# Antibody edits against YedF

The target is the sulfurtransferase-like selenium metabolism protein YedF from Proteinivoraceae.

Target sequence: MKTIDNSNLACPQPVINTKKAIEQGLPVISIVDNEIAKENVLKLCNKMGVEAKVDIKSSKFEIFISGVRGIVDHKVSDLEGVYLITSKVMGKGDDKLGEALMKAFIYTLSQREQAPRKIMLLNSGVFLAAENSQVISQLEEMKGKGTDITSCGTCLDFYQLEDKLAVGSVTNMYDIVENLATEKVITI

Starting antibody Fv, numbered sequentially along each chain: VH: QVQLVQSGAEVKKPGSSVKVSCKASGYVFTNFAISWVRQAPGQGLEYLGYIDVKDGTTNYNEKFKGRVTITADKSTSTAYMELSSLRSEDTAVYYCARSLGIGLLGPSLSVWGQGTMVTVSS VL: DVVMTQSPLSLPVTLGQPASISCRSSQSLLNEFGWTGLNWFQQRPGQSPRRLITKVSTRDSGVPDRFSGSGSGTDFTLKISRVEAEDVGVYYCMQNLHWPPTFGQGTKLEIK

In silico complex, binder last:
């Protein structure tokens, strides 16, 4: 078992060191001293398909990283697709039809065995995750299956929805561009 | 029903530190940044810095030369501001304020706490 | 730091009459994406600040429509079309485009 002390190291060094140790062999203990480093190491573990458990000792996070697991791989392999939804209506044309099509799309997506890995809401698409949206229950269902649902913060501010986001978290343009640049993103 | 409730007034000696708390309720704490602003008696407003609660990123006004530290505890929905090496000119009401994390402009301070008076005197 | 200059610093107004507050910045507050980082706050006596307006002219929810903001670049104005007794307090402009955010000196609005 290899233990790596990443205390007092600035981002991104804890992630780099932990990745190298995982590549050299499991299990690995990665010690970090702040929440940001902990979250980033956990994100790395998820991306690499390895199991991680966090234990808090002496005001530090000890992250126990074990082998590749079918349960972790099952969870990752059960999530498919990254979606960018750019409007509350689907398609260009009649807005009433577009709203009906978007409801049908979200409902149908929520009923698939493989839930989306990520849904990014942009522009008027942020209304789908806001209070009084007709698809809140479908979005909550997908979140319960592990879908990462995010809404553009600038867009929420523009539409005065700062206090009305009902499902998911807030993201920014840097995160959206990173996904568009590095993932196969389905744009709706 | 969105609220930011701050800790009570403090009297401190020069050279000591103060840590002010800001408890958030009525919203998803991790969706927002928390800023700190102060107001000396009879004076205007001065911005100290913020923390993005989601990822813990901080940014500070350089005027304070590393004397200010802003933290957040997600489990208690509470942000903290610690000011060290206190001087008499640090006597002020300290406010926390909430901002949606937006990349095109900086903090906009949508909701404010009630303020915490910090008095620095010998 | 960007300097925010308000005028007047003291503004006595007759109840029911209009009020106008000027705010000038030492640098343009327009970013390259067309957003202008100018905000207005109200601080009633003994209270914490309350945000009224963002992005020059966007009123917060619950802010009466007698409050309006205008301007561009470096010159901005807050108008109150008909002053009410509850409007007494200090008004601050704030820029949030350039780091760090900075405030004007405040304009104290009083009823004559």
């Amino acid at each position: 078992m290899k233990t790596i002390d990443n205390s007092n190291l600035a981002c991104p060094q804890p992630v780099i060191n932990t990745k190298k140790a995982i590549e050299q062999g499991l299990p690995v203990i990665s010690i970090v001293d702040n929440e940001i480093a902990k979250e980033n190491v956990l994100k790395l573990c998820n991306k690499m398909g390895v199991e991680a458990k966090v234990d808090i000792k002496s005001s530090k996070f000890e992250i126990f990283i074990s082998g590749v697991r079918g349960i972790v791989d099952h969870k990752v392999s059960d999530l498919e697709g990254v979606y960018l939804i750019t409007s509350k209506v689907m398609g260009k044309g009649d807005d009433k039809l577009g709203e009906a099509l978007m409801k049908a799309f979200i409902y149908t997506l929520s009923q698939r065995e493989q839930a989306p890995r990520k849904i990014m809401l942009l522009n008027s698409g942020v209304f789908l995750a806001a209070e009084n949206s007709q698809v809140i229950s479908q979005l909550e269902e997908m979140k319960g299956k592990g879908t990462d649902i995010t809404s553009c913060g600038t867009c929420l501010d523009f539409y005065q929805l700062e206090d009305k986001l009902a499902v998911g978290s807030v993201t920014n343009m840097y995160d959206i561009v990173e996904n568009l640049a590095t993932e196969k993103v389905i744009t709706i | 029903q969105v609220q930011l409730v701050q800790s009570g007034a403090e009297v401190k000696k020069p050279g000591s530190s103060v840590k002010v708390s800001c408890k958030a309720s009525g919203y998803v704490f991790t969706n927002f940044a928390i800023s700190w602003v102060r107001q000396a008696p009879g004076q205007g407003l001065e911005y100290l810095g913020y923390i993005d609660v989601k990822d813990g990123t901080t940014n500070y006004n350089e005027k304070f030369k590393g004397r200010v530290t802003i933290t957040a505890d997600k489990s208690t929905s509470t942000a903290y501001m610690e000011l060290s090496s206190l001087r008499s000119e640090d006597t002020a009401v300290y406010y926390c304020a909430r901002s949606l994390g937006i990349g095109l402009l900086g903090p906009s301070l949508s909701v404010w706490g009630q303020g915490t008076m910090v008095t620095v005197s010998s | 730091d960007v300097v925010m200059t308000q005028s007047p610093l003291s503004l006595p107004v007759t109840l029911g009459q209009p009020a106008s507050i000027s705010c000038r910045s030492s640098q343009s507050l327009l970013n390259e994406f067309g957003w202008t980082g100018l905000n207005w706050f109200q601080q009633r006596p003994g209270q914490s600040p309350r945000r009224l307006i963002t992005k020059v002219s966007t009123r917060d929810s619950g802010v009466p429509d007698r409050f309006s903001g205008s301007g561009s670049g470096t010159d901005f104005t807050l108008k109150i079309s008909r002053v009410e007794a509850e409007d007494v307090g200090v008004y601050y402009c704030m820029q949030n485009l350039h780091w760090p955010p900075t405030f004007g000196q405040g304009t104290k609005l009083e009823i004559k």

Every structure and outcome here is a computed prediction, not a laboratory measurement.

## Candidate 1

Is heavy-chain N31Y and G56Q with light-chain K55V worth pursuing for binding?

Result: No, it is predicted to bind far worse than the starting design, which remains the current lead. Heavy-chain Asn31 normally hydrogen-bonds to target Val170's backbone, light-chain Lys55 forms a salt bridge with target Asp157, and heavy-chain Gly56 makes no stable contact. The candidate cannot be placed reliably, and no single edit can be blamed.

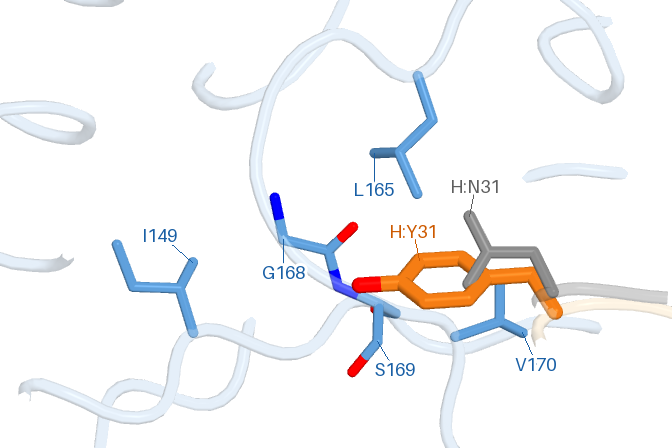
Heavy-chain N31Y overlaid on the earlier pose, with the old side chain gray, the new orange, and target residues including Ser169 and Val170 blue. Here and below, any dashes link polar atoms that lie close in one sampled model; the text counts only contacts that most of the models share.

## Candidate 2

What's the binding outcome of heavy-chain G101L and L104F?

Result: A predicted improvement, making this the current lead. Neither new CDR-H3 side chain contacts the target consistently. Leu104's packing against target Thr154 is lost, while heavy-chain Gly103 gains a backbone hydrogen bond to that threonine. The loop may settle differently, though the contacts leave the cause uncertain.

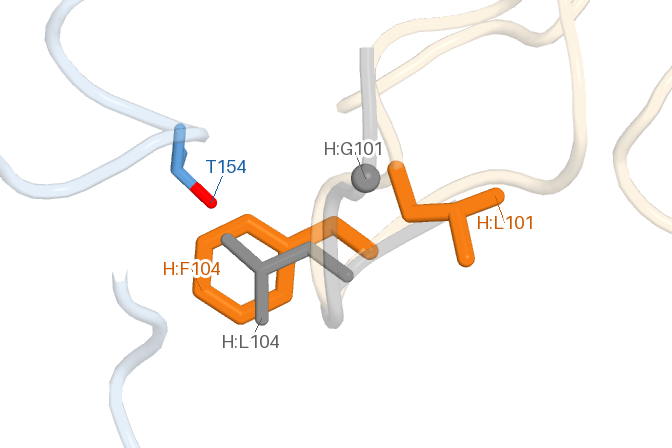
Heavy-chain G101L and L104F with target Thr154.

## Candidate 3

Would heavy-chain L100S with light-chain K55R be preferred over the current lead?

Result: No, the lead is predicted to bind better. Heavy-chain Leu100 nestles against target Leu156, Asp157, Glu162 and Val170, whereas serine only hydrogen-bonds to Glu162. Heavy-chain Arg98 and Ser110 also lose their bonds to that glutamate. Light-chain Arg55 preserves the Asp157 salt bridge, making serine the likelier cause.

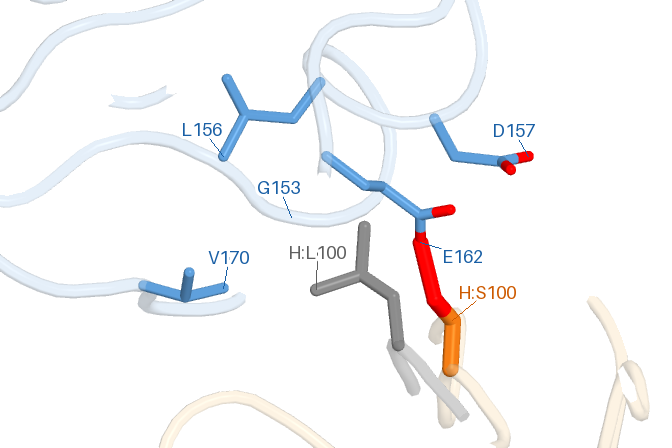
Heavy-chain L100S with target Leu156, Asp157, Glu162 and Val170.

## Candidate 4

Evaluate heavy-chain N31F: better binder, worse binder, or equivalent?

Result: A far worse predicted binder, with no dependable placement. In CDR-H1, Asn31 rests against target Ser169 and Val170 and hydrogen-bonds to the latter's backbone. Phenylalanine's ring cannot supply such a bond and may be too bulky.

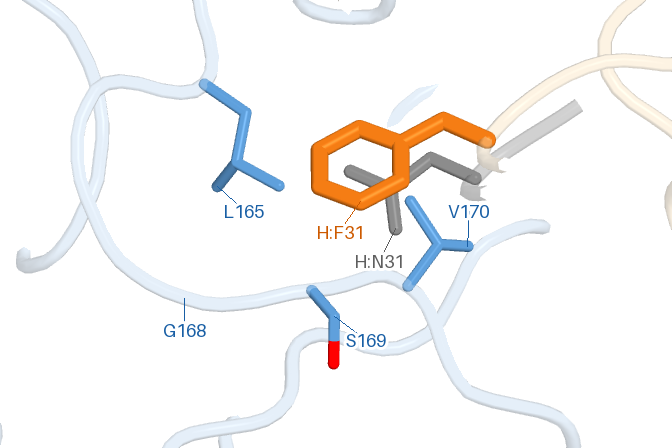
Heavy-chain N31F with target Ser169 and Val170.

## Candidate 5

Is heavy-chain L100Q with light-chain W35Y worth pursuing?

Result: No, predicted binding is far worse, and no reliable complex emerges. Glutamine puts a polar amide in heavy-chain Leu100's packing site, while tyrosine shrinks the CDR-L1 ring lying against target Thr154. Either could loosen the fit.

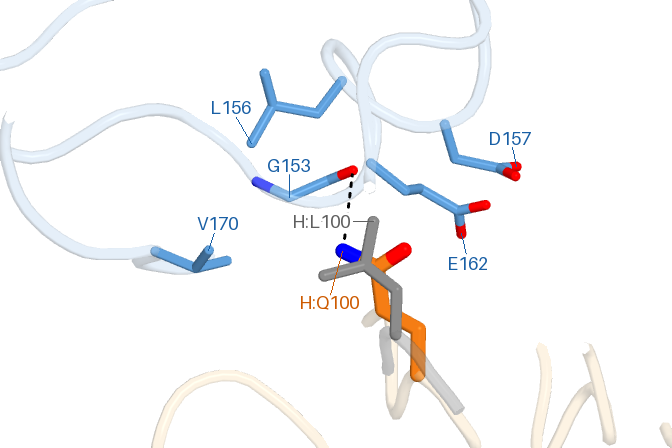
Heavy-chain L100Q with target Leu156, Asp157, Glu162 and Val170.

## Candidate 6

What's the binding outcome of heavy-chain R98S?

Result: A large predicted reduction. At the base of CDR-H3, Arg98 forms salt bridges with target Glu162 and Asp163. Short, neutral serine cannot balance this acidic loop, which probably explains why the candidate finds no convincing position.

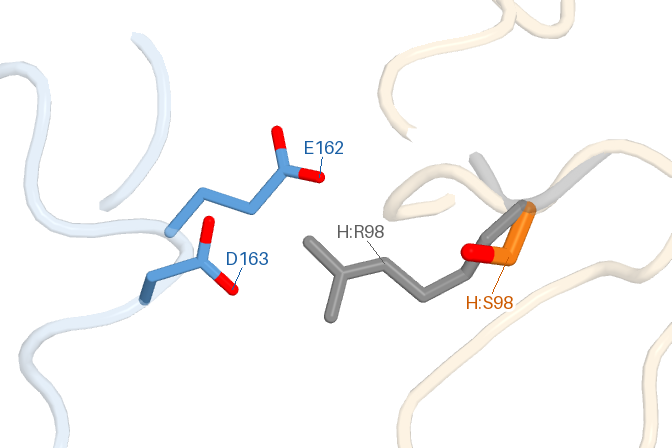
Heavy-chain R98S overlaid on the earlier pose, with target Glu162 and Asp163.

## Candidate 7

Would heavy-chain L100S with light-chain K55F be preferred over the current lead?

Result: No, the lead is predicted to bind far better. Serine again replaces the well-packed leucine, and now the positive charge facing target Asp157 goes too. Candidate 3 keeps that charge and still docks, while this one has no reliable placement, suggesting that the salt bridge matters.

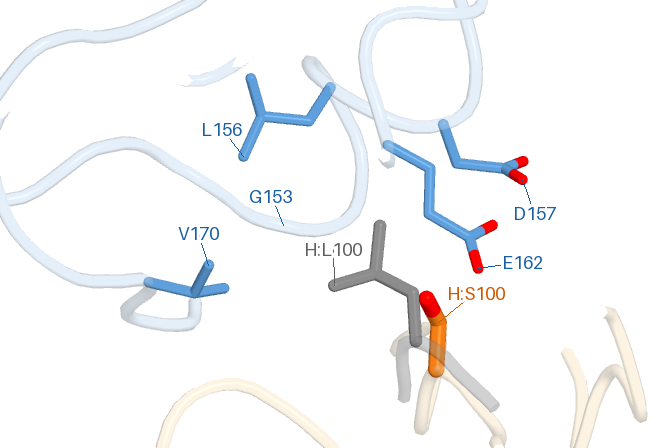
Heavy-chain L100S overlaid on the earlier pose, with target Leu156, Asp157, Glu162 and Val170.

## Candidate 8

Evaluate heavy-chain F104S with light-chain K55Y: better, worse, or equivalent?

Result: A far worse predicted binder, its position unresolved. Heavy-chain Phe104 has no persistent contact in the lead, whereas light-chain Lys55 pairs with target Asp157. Losing that charge is the simpler explanation, although serine might also unsettle CDR-H3.

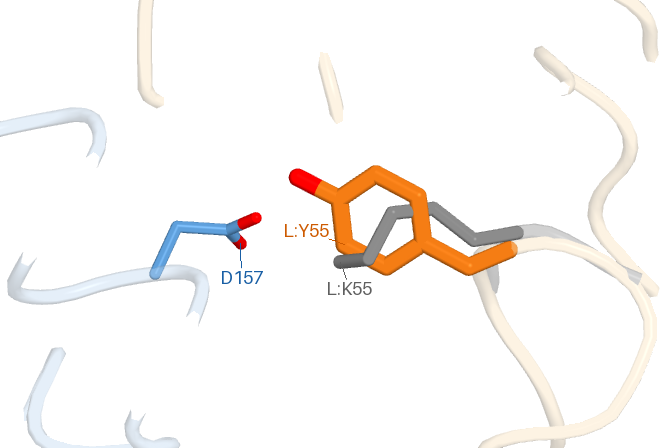
Light-chain K55Y overlaid on the earlier pose, with target Asp157.

## Candidate 9

Is heavy-chain F104L with light-chain T58I and P101N worth pursuing?

Result: Not for binding, which is predicted to be about the same, so the lead stays. Heavy-chain Leu104 only grazes target Thr154, whose hydrogen bond shifts from the backbone of heavy-chain Gly103 to that of Ile102. Before and after, light-chain position 58 just brushes target Gln160 and light-chain position 101 lacks stable contacts, which may explain the tolerance.

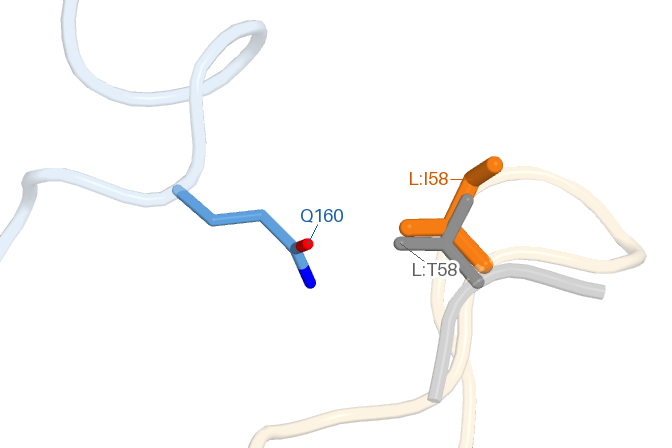
Light-chain T58I with target Gln160.

## Candidate 10

What's the binding outcome of heavy-chain L100N?

Result: A large predicted reduction, leaving no trustworthy pose. This edit isolates Leu100. Asparagine is similar in size but polar, so the site probably needs nonpolar packing against target Leu156 and Val170.

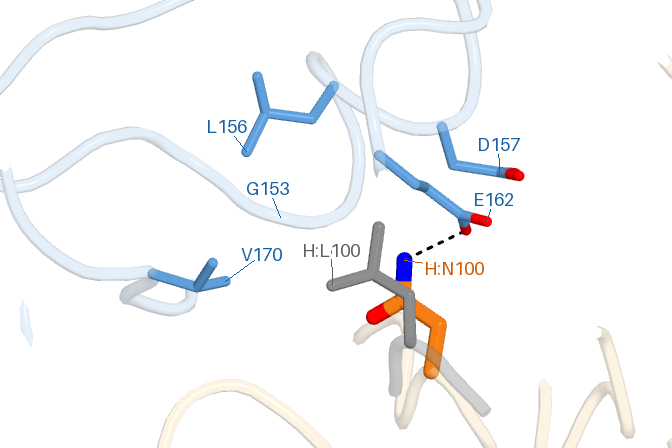
Heavy-chain L100N with target Leu156, Asp157, Glu162 and Val170.

## Candidate 11

Would heavy-chain F32Y, K54V and L100I be preferred over the current lead?

Result: No, the lead is expected to bind far better. Tyrosine adds a hydroxyl where Phe32 meets target Glu162, valine replaces the CDR-H2 lysine bonded to target Val170's backbone, and isoleucine moves Leu100's branch point. The candidate's placement is uncertain, and these effects cannot be separated.

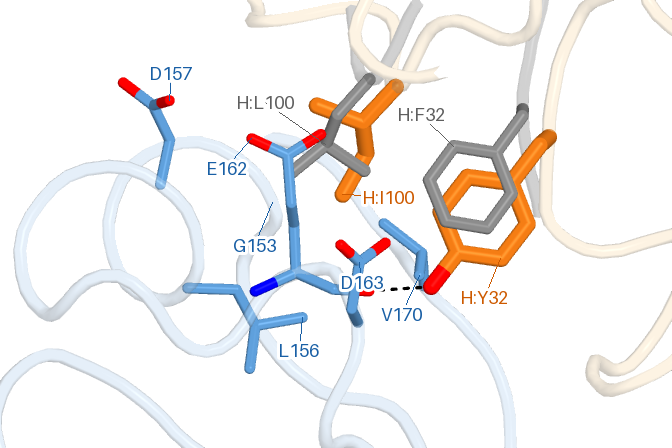
Heavy-chain L100I and F32Y with target Leu156, Glu162, Asp163 and Val170.

## Candidate 12

Evaluate heavy-chain I102T, G103D and F104L: better, worse, or equivalent?

Result: A better predicted binder, which becomes the current lead. Heavy-chain Asp103 keeps glycine's backbone hydrogen bond to target Thr154, adds hydrogen bonds to Thr154 and target Met173's backbone, and lies against Met173. Heavy-chain Thr102 retains isoleucine's packing with target Thr154 and Asp157, and heavy-chain Leu104 now meets Thr154. Light-chain Trp35 shifts from Thr154 to target Phe158. Aspartate's hydrogen-bond acceptors plausibly help, but no edit is isolated.

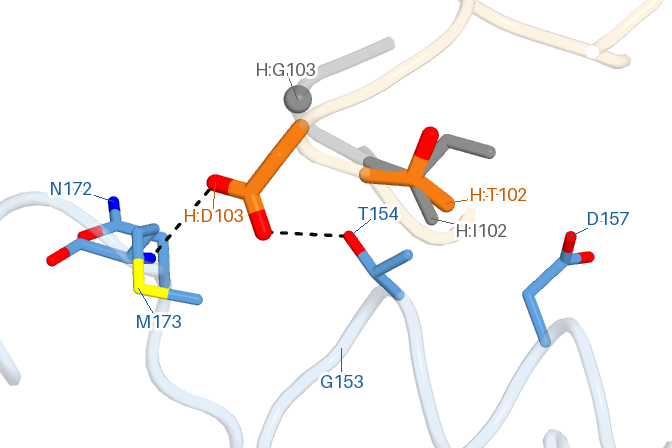
Heavy-chain I102T and G103D with target Thr154, Asp157 and Met173.

## Candidate 13

Is heavy-chain L104F worth pursuing on this lead?

Result: Yes, it is predicted to bind better and becomes the current lead. Both side chains sit against target Thr154, so the contacts do not explain the gain. The broader ring may cover that surface more fully.

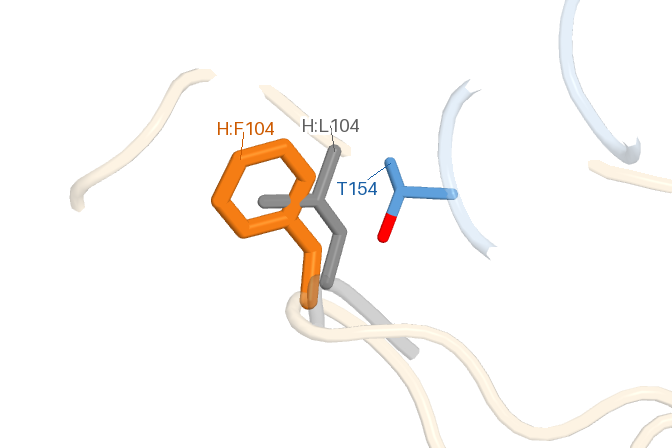
Heavy-chain L104F with target Thr154.

## Candidate 14

What's the binding outcome of heavy-chain N31D, R98N and D103P?

Result: A large predicted reduction, without a credible complex. Aspartate brings negative charge beside target Val170, asparagine cannot keep the salt bridges to target Glu162 and Asp163, and proline lacks Asp103's means of bonding to target Thr154 and Met173. Each could contribute.

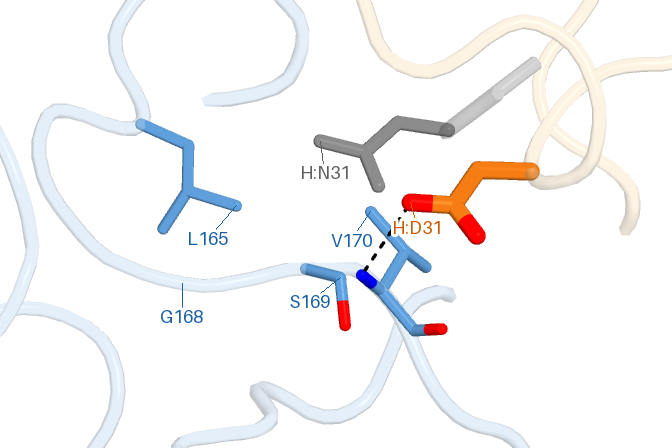
Heavy-chain N31D with target Ser169 and Val170.

## Candidate 15

Would heavy-chain F32R and F104H with light-chain D60W be preferred over the current lead?

Result: No, the lead is predicted to bind far better. The phenylalanines against target Glu162 and Thr154 give way to more polar residues, and bulky tryptophan replaces an aspartate that skims target Gln160. Lost packing may matter, but no dependable pose is available to show it.

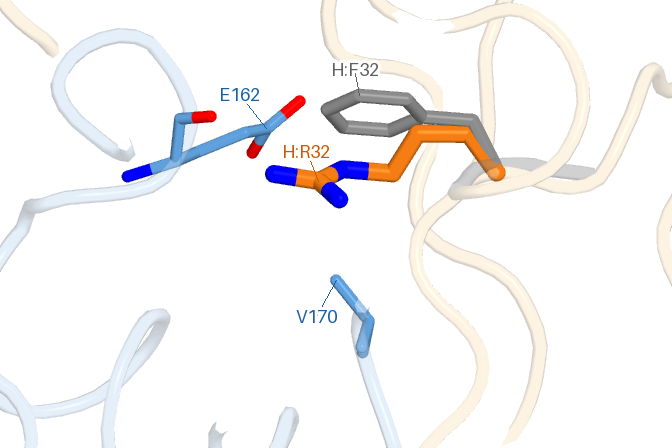
Heavy-chain F32R overlaid on the earlier pose, with target Glu162 and Val170.

## Candidate 16

Evaluate heavy-chain G106P with light-chain T54Y and D60S: better, worse, or equivalent?

Result: A far worse predicted binder. Light-chain Tyr54, in the framework, gains faint contact with target Asp157 and Gln160, while light-chain position 60 loses its slight touch on Gln160. Heavy-chain position 106 has no stable contact either way. These small changes do not explain the drop, though proline might distort CDR-H3.

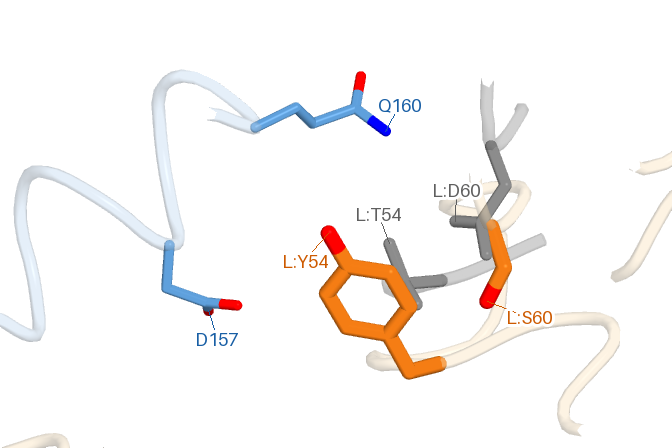
Light-chain T54Y and D60S with target Asp157 and Gln160.

## What the predictions favor

Candidate 13 is best overall, with a confidently modelled interface and far better predicted binding than the start. It carries heavy-chain G101L, I102T, G103D and L104F.

Final sequence: VH: QVQLVQSGAEVKKPGSSVKVSCKASGYVFTNFAISWVRQAPGQGLEYLGYIDVKDGTTNYNEKFKGRVTITADKSTSTAYMELSSLRSEDTAVYYCARSLLTDFLGPSLSVWGQGTMVTVSS VL: DVVMTQSPLSLPVTLGQPASISCRSSQSLLNEFGWTGLNWFQQRPGQSPRRLITKVSTRDSGVPDRFSGSGSGTDFTLKISRVEAEDVGVYYCMQNLHWPPTFGQGTKLEIK

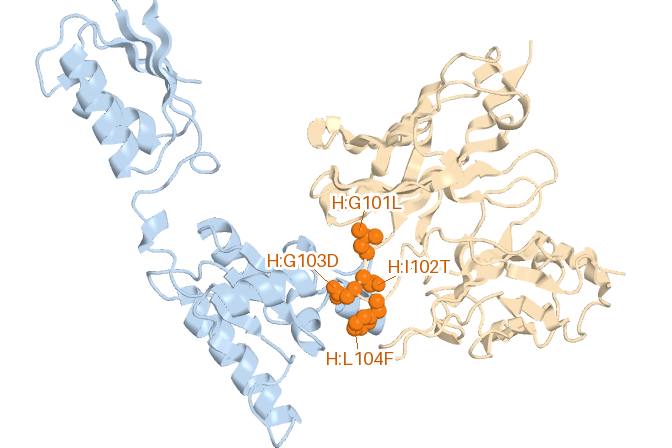
The final complex, with the target pale blue, the binder pale orange, and side chains differing from the start as orange spheres.

The predictions favor nonpolar packing flanked by positive charge. Heavy-chain Leu100 lies against target Leu156 and Val170, while heavy-chain Arg98 pairs with target Glu162 and Asp163. Small, polar heavy-chain Asn31 bonds to Val170's backbone. Single edits support each of these choices, along with aromatic heavy-chain Phe104 over leucine beside target Thr154 in the final loop.

Combined edits suggest keeping a positive residue at light-chain 55 for target Asp157, and a hydrogen-bonding aspartate at heavy-chain 103 for target Thr154 and Met173.

The predictions disfavor polar residues at heavy-chain 100, bulky rings at heavy-chain 31, and neutral replacements for heavy-chain Arg98 or light-chain Lys55.